Q: A leucine on one loop of the target, a JAB domain-containing protein from Wolbachia, is ringed by nanobody side chains in the starting model. What are the two sequences?

A: The target is: MDSQVKADRYVRVNIGFSAKEAVQIIYLDKQNRLIRDEVYFGTIDEVHLSERKVVKKALSMEAASIILSHNHPGGSLEPSEDDKVMTRELVSACQGVGIELEDHIIMTDKGYCSFKEQRAVIN

The starting nanobody is: QVQLVETGGGLVQPGGSLRLSCTASGFTLSKFLATWYRQAPGKQRELVAVIFGKRNKQNYTDSVRGRFTISRDNTKNMVYLQMNSLKPEDTAVYYCNVIGAFSWGQGTQVTVSS

The predicted pose of the binder on its target:
Amino acid sequence: MDSQVKADRYVRVNIGFSAKEAVQIIYLDKQNRLIRDEVYFGTIDEVHLSERKVVKKALSMEAASIILSHNHPGGSLEPSEDDKVMTRELVSACQGVGIELEDHIIMTDKGYCSFKEQRAVIN
Amino acid sequence: QVQLVETGGGLVQPGGSLRLSCTASGFTLSKFLATWYRQAPGKQRELVAVIFGKRNKQNYTDSVRGRFTISRDNTKNMVYLQMNSLKPEDTAVYYCNVIGAFSWGQGTQVTVSS
């Protein structure tokens, strides 16, 4: 292989410019240790990320809290109305079983928006 | 153009230490939640450390807590993973990323072997 082919192997990462929307869930235990994360490709609606499914998974791992993240390719850092509604529903479902939704994070190529830092829906 | 480049991997004996570096270019890393993942042969890539930007909070998996430290240097636009007391189980390709990004670089290989 020549040097040009070797240079092409060092692929650049495009933060916030992913071709696919994705939802990421990070699970934490009572000592705030990372249990694991899961990534679902698609919008929140497309991945059928129901509150029941999230709560069931979190309980099966003995998670005490979760962090939800999703990206807005080419979009705004500002939470959509659908994001706010889904976040409220998830907060309520998690509280019902003793799990905390610690934060919901929206990502773009400009940075992140934290529901907790903005005190939107999550305190 | 936007890049995250991992360096600092290598071969080390059990009990040894390595410091991984992640250099960001084309964007300001401190505006993001930086992460380290690893992927051992035949296993799924797993999140091992997160550092929160403005809150300076870190989370680790149980398997690395107390041994690994994620940190950042905002003046150099870099994030680090200090790995101490390395074990053969830590052998993996290590990847730097930010929360919500799902494109991956080549990573840096860490091999812990007698």

That leucine is target L34. Numbering runs sequentially along each chain, without an antibody scheme. All structures and outcomes here are computed predictions, with no lab measurement behind them.

Q: Does the candidate with L33->N, G53->L, R55->K and I99->L improve binding?

A: No, a large regression is predicted, with no reliable docking. In the parent, CDR1 residue L33 rests against target I105 and Y112. A polar asparagine may suit that greasy patch poorly, but four simultaneous substitutions obscure the cause.

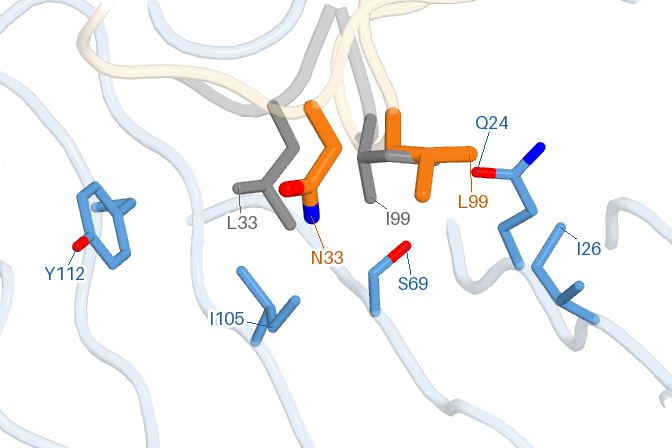
I99->L and L33->N near target Q24, I26, I105 and Y112, with old side chains gray, new ones orange and target residues blue. Each close-up shows one of several predicted models, with close polar atoms joined by dashes; the text counts only contacts that most of the models share.

Q: Would swapping the parent for F27->Y with F102->W improve our hit?

A: No, it is predicted to be a lateral change. Y27 keeps the contact with target I15. In CDR3, W102 still covers target A22 and F41 but trades Q24 and V39 for N71. Both positions remain aromatic, which may explain the tolerance.

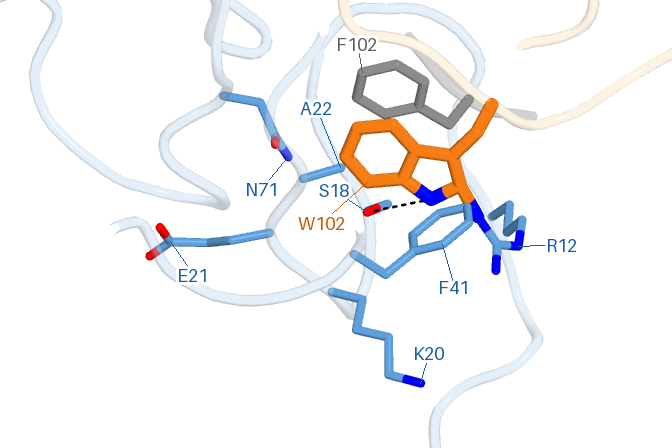
F102->W near target A22, F41 and N71.

Q: Evaluate F32->V, G53->M, R55->K and G100->T: better, worse or equivalent?

A: A far worse binder in the prediction, with no dependable pose. The parent's F32 lies against target I15, M107 and G111, and its G100 backbone hydrogen-bonds to target Q24. Replacing two glycines could crowd the loops.

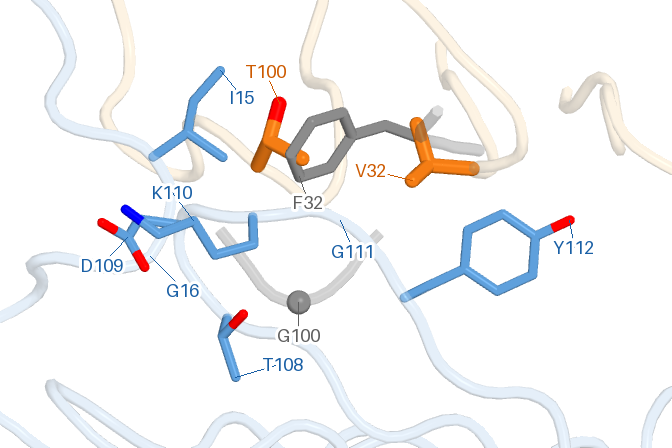
F32->V and G100->T, laid onto the parent's pose, near target I15, G111 and Y112.

Q: How would you describe the impact of V50->A, G53->L, G100->P and S103->T?

A: Strongly negative, most likely, as the model cannot place the nanobody convincingly. Alanine would shorten V50's reach toward target L34, while proline restricts the backbone that bonded to target Q24. Either could contribute.

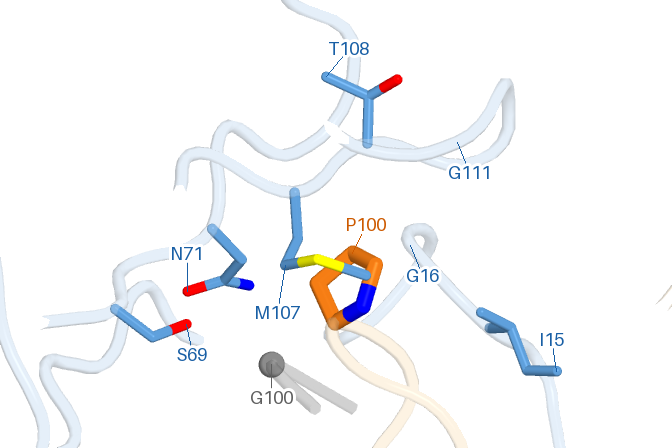
G100->P, laid onto the parent's pose, near target S69, N71 and M107.

Q: Do K57->N and S103->R reduce affinity?

A: Yes, predicted affinity falls sharply, and no trustworthy complex emerges. Asparagine cannot keep K57's salt bridge to target E102, and arginine brings bulk and charge where S103 touches target V13. Their effects cannot be separated.

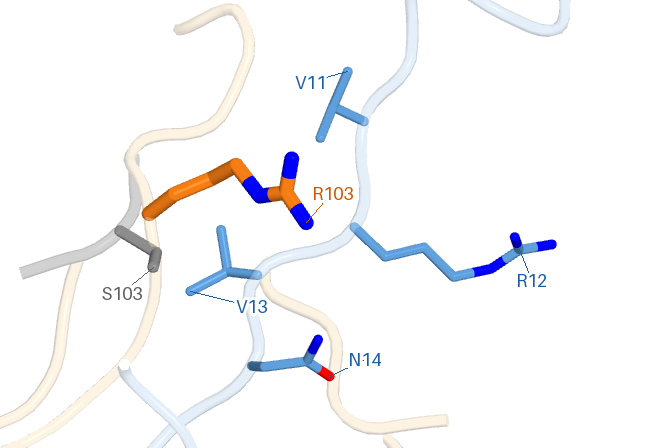
S103->R, laid onto the parent's pose, near target R12 and V13.

Q: What is the predicted consequence of F52->Q, R55->G and F102->P?

A: Decline. Q52 only grazes target I67, where phenylalanine sat firmly. P102 keeps target F41 but gives up A22, Q24 and V39. G55 removes a positive charge near target K116, yet any relief seems outweighed by lost hydrophobic contact.

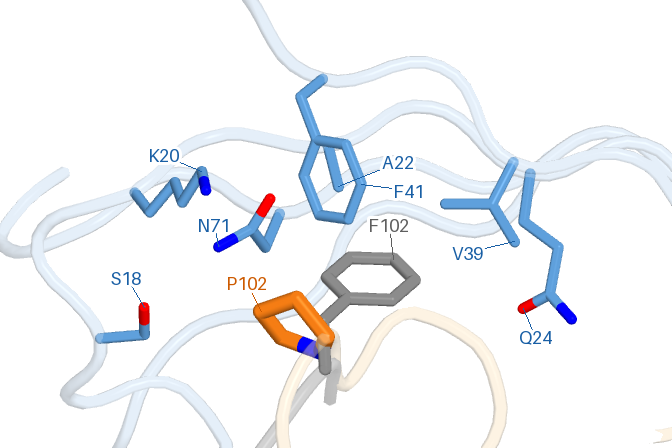
F102->P near target A22, Q24, V39 and F41.

Q: Is the candidate with F32->A, L33->I, I99->M and F102->V an improvement?

A: No, predicted binding is about level. The nanobody shifts, with I33 meeting target I105 and M107, and M99 also reaching M107. A32 and V102 make only faint contacts, so gains and losses may cancel.

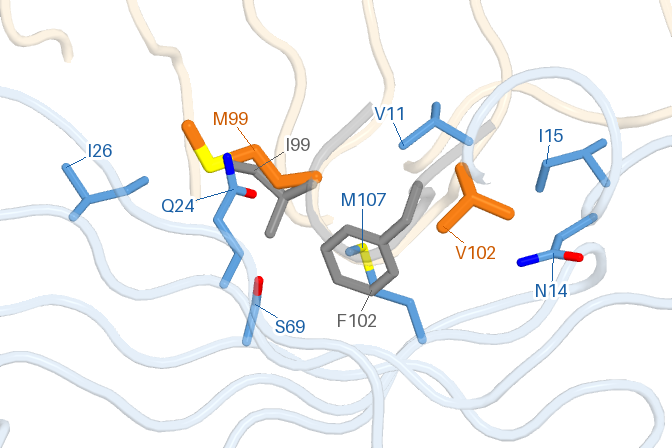
F102->V and I99->M near target I15, Q24 and M107.

Q: Would replacing the parent with L29->S, F32->A and I99->M improve our hit?

A: Yes, an improvement is predicted, and this becomes the parent. Where I99 only brushed the target, M99 reaches target F17 and D109. A32 sits against target M107 and Y112, and S29, like the leucine, makes no lasting contact.

The pose moves, bringing binder F52 onto target E102 and I105 and adding a backbone hydrogen bond between binder K54 and target E117. The previous candidate shared two of these substitutions without gaining, so context evidently matters.

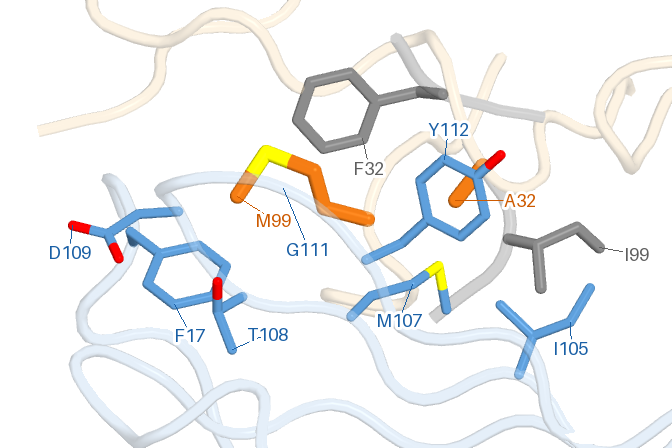
F32->A and I99->M near target F17, M107, D109 and Y112.

Q: How do F52->R and A101->W rate: better, worse or equivalent?

A: A better binder, as modelled, and both carry forward. In CDR2, R52 keeps the contact with target I67 and forms a salt bridge with E102, matching a mixed hydrophobic and acidic surface. In CDR3, A101 hardly reached target N71, whereas W101 spreads over A19, N71 and P73. Either substitution could drive the gain.

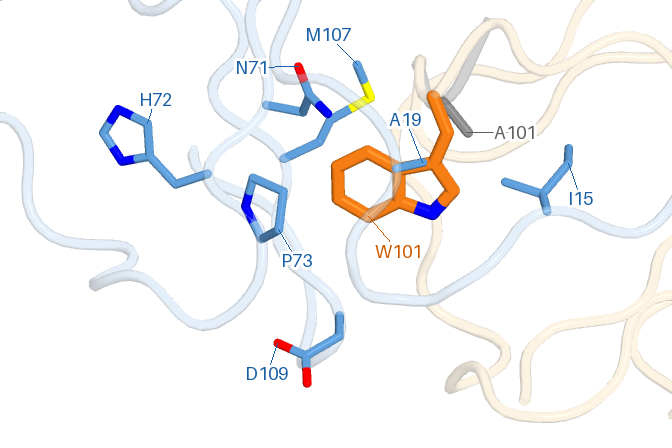
A101->W near target A19, N71 and P73.

Q: What is the impact of F27->M, A32->G, G100->V and F102->G?

A: Positive, most likely, making this the new parent. As the pose shifts, M27 meets target M107 instead of D109, V100 reaches target A19, and G32 only skims target Y112.

G102 vacates target A22, Q24, V39 and F41, and binder W101 takes over that patch, with a backbone hydrogen bond to target K20. Removing one ring may make room for its neighbor, though no candidate tests that alone.

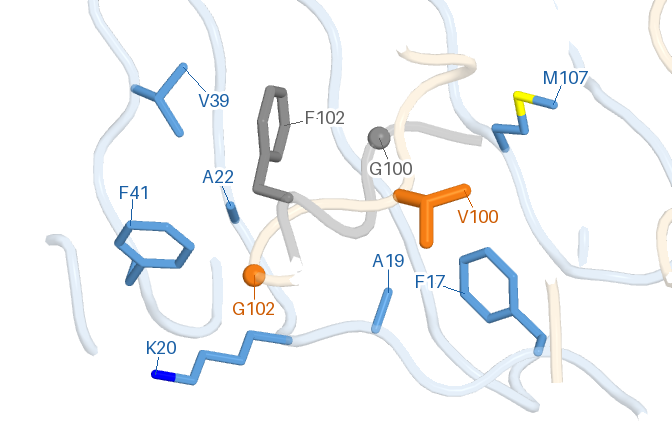
F102->G and G100->V near target A19, A22, V39 and F41.

Q: Do G26->D, L33->Y, T35->M and R52->N lower affinity?

A: Yes, predicted affinity decreases. N52 hydrogen-bonds to target Y112 but loses the I67 contact and E102 salt bridge. Y33 leans on target I105, M35 stays marginal, and D26 brings a negative charge near target D109. The shifted pose also parts binder M27 from target M107, leaving several plausible costs.

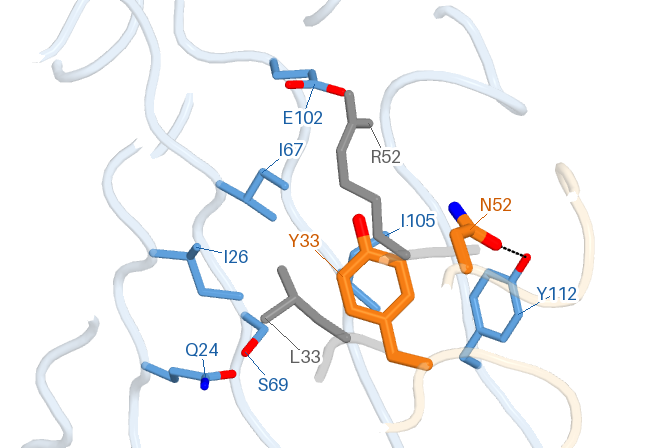
L33->Y and R52->N near target I67, E102, I105 and Y112.

Q: Give a verdict on the predicted effect of K31->I, G32->M, M99->L and W101->D.

A: Decline. D101 touches target A19, abandoning tryptophan's broad patch and its backbone bond to K20. L99 keeps target M107 but leaves S69, H70 and I105. M32 meets target Y112 as I31 lets go of it, which apparently does not compensate.

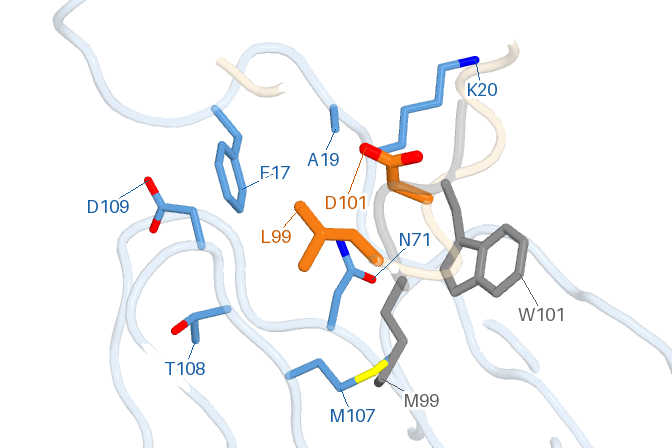
W101->D and M99->L near target A19, K20, M107 and T108.

Q: Does G32->R with N59->W represent an improvement?

A: No, the prediction is a large regression, without a credible binding position. The parent's N59 nestles against target L28 and L34 and hydrogen-bonds to the backbone of target N32. Tryptophan may not fit there, and arginine may crowd target Y112.

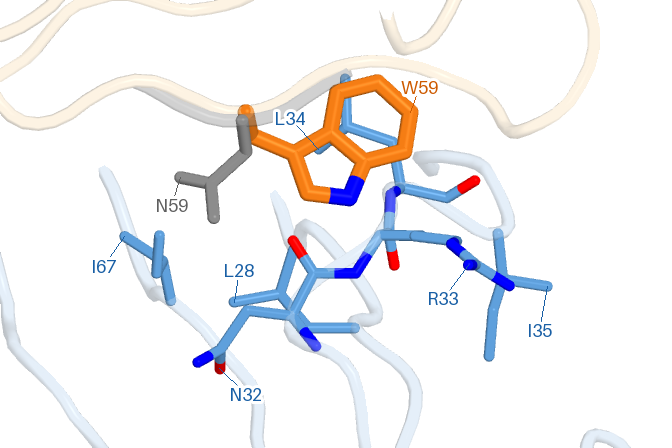
N59->W, laid onto the parent's pose, near target L28, N32 and L34.

Q: Would exchanging the parent for G26->Y, G32->P, K57->M and N59->S help?

A: No, the model calls it a sideways move. S59 preserves contact with target L34 and hydrogen bonding to N32, while P32 meets target I105, M107 and Y112. Y26 just brushes target A19. M57 loses both the salt bridge to target E102 and the repulsion from K116, so that bridge looks dispensable here.

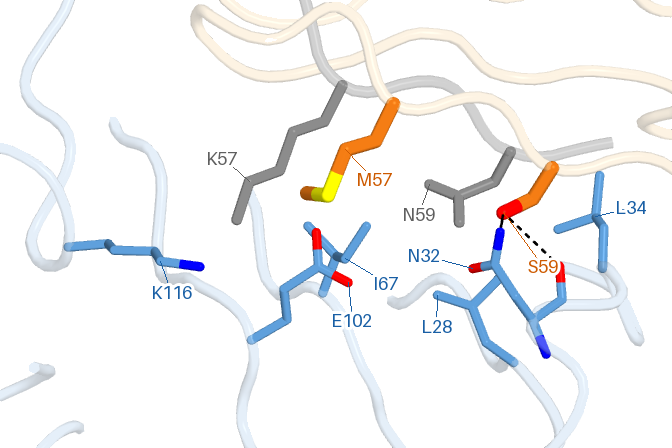
N59->S and K57->M near target N32, L34, E102 and K116.

Q: Evaluate L33->G, R52->K, G53->V and V98->F against the parent.

A: A much worse binder is predicted, with no settled pose. Glycine removes L33's light contacts around target I26 and I105, though lysine retains the charge that paired with target E102. V53 and F98 add bulk where contact was faint. Every candidate replacing G53 fares this badly, but always alongside other substitutions.

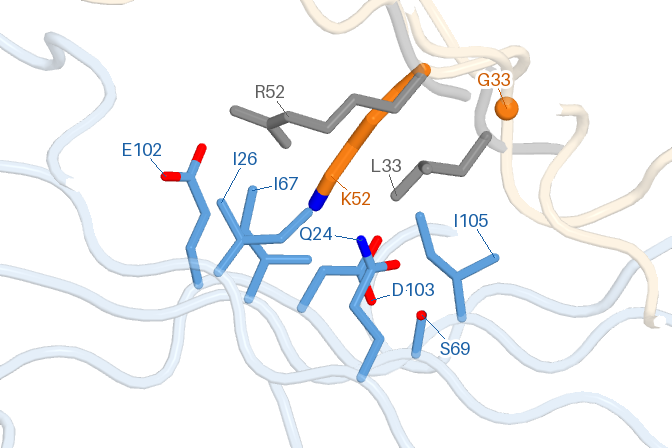
R52->K and L33->G, laid onto the parent's pose, near target I26, E102 and I105.

Q: How would you describe the effect of S29->V, R52->Q, W101->L and G102->P?

A: Negligible, most likely. Q52 replaces the salt bridge to target E102 with a hydrogen bond and touches I105, while V29 stays clear of the target. In a shifted pose, L101 moves to target F17, and P102 meets target K20 and F41, perhaps partly replacing the tryptophan.

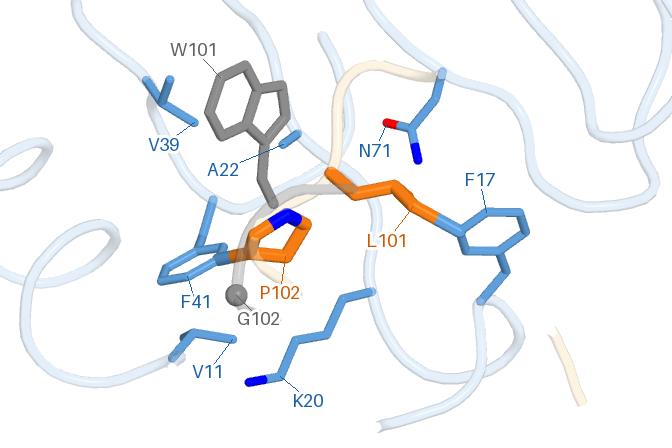
W101->L and G102->P near target F17, K20 and F41.

Q: Do T28->P, M99->N, W101->N and G102->P reduce affinity?

A: No, predicted affinity seems steady. P28 touches target D109 but loses threonine's hydrogen bonds, N99 keeps only target M107, and N101 disengages. With the pose shifted, P102 contacts target K20, E21 and F41, and binder V100 covers target A22 and Q24. The contacts do not fully explain why so much loss is tolerated.

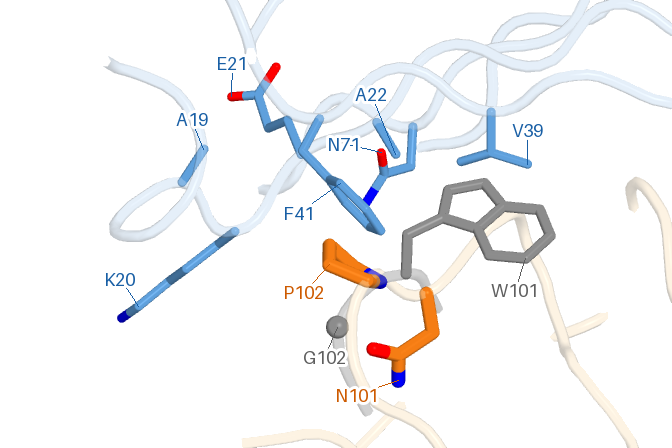
G102->P and W101->N near target K20, E21, A22 and F41.

Q: What is predicted for L33->P with V50->S?

A: Decline, and a steep one, with no convincing complex. Proline could distort the backbone where L33 skims target I26 and I105, and serine removes V50's hydrophobic contact with target L34. Neither is tested alone.

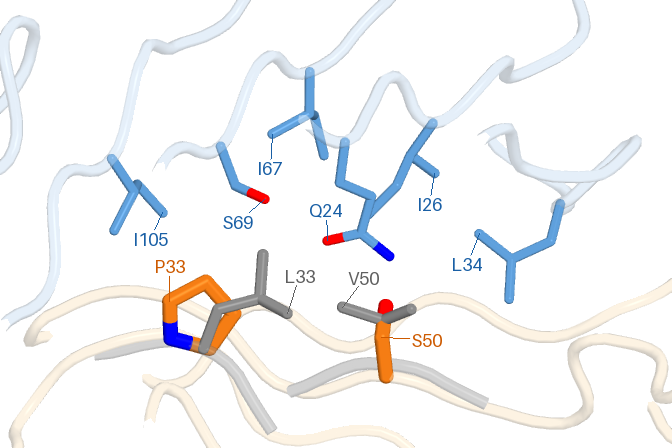
L33->P and V50->S, laid onto the parent's pose, near target I26, L34 and I105.

Q: Which design comes out best overall?

A: The parent formed by F27->M, A32->G, G100->V and F102->G, which also carries L29->S, I99->M, F52->R and A101->W. It is predicted to bind far better than the start, with a confidently modelled interface.

Its sequence is: QVQLVETGGGLVQPGGSLRLSCTASGMTSSKGLATWYRQAPGKQRELVAVIRGKRNKQNYTDSVRGRFTISRDNTKNMVYLQMNSLKPEDTAVYYCNVMVWGSWGQGTQVTVSS

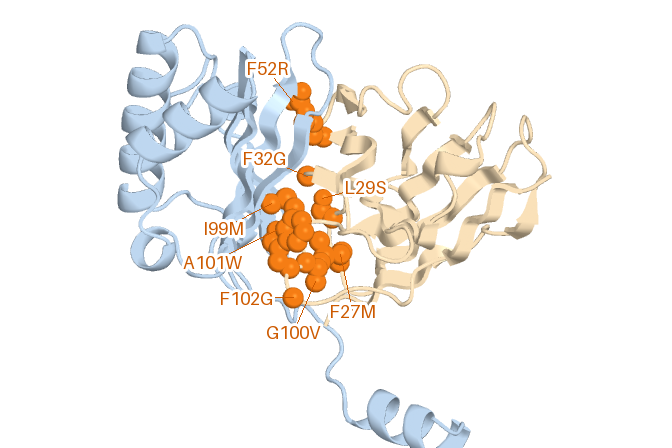
The whole final complex, target pale blue and binder pale orange, with side chains that differ from the start as orange spheres.

Q: What does this target want from a binder?

A: The predictions favor keeping binder L47, V50, N59 and T61 around target L34, with a compact polar side chain at 59. Binder Y37 hydrogen-bonds to target Q24 and D37, and binder D62 pairs with target R33, though these framework contacts go untested.

They favor hydrophobic CDR3 cover for the patch around target A22 and F41. W101 supplies it, but V100 and P102 can apparently share the job. Methionines at binder 27 and 99 suit target M107, and binder T28 bonds to the backbone of target D109 and K110. At binder 52, arginine suits target I67 and E102, with glutamine tolerated in one combination.

They also favor a compact residue at binder 32, leucine or isoleucine at 33, and glycine at 53. Avoid shrinking V50, enlarging G53, putting asparagine, glycine or proline at 33, or pairing R32 with W59. Each warning comes from combined substitutions, so the individual culprits remain uncertain.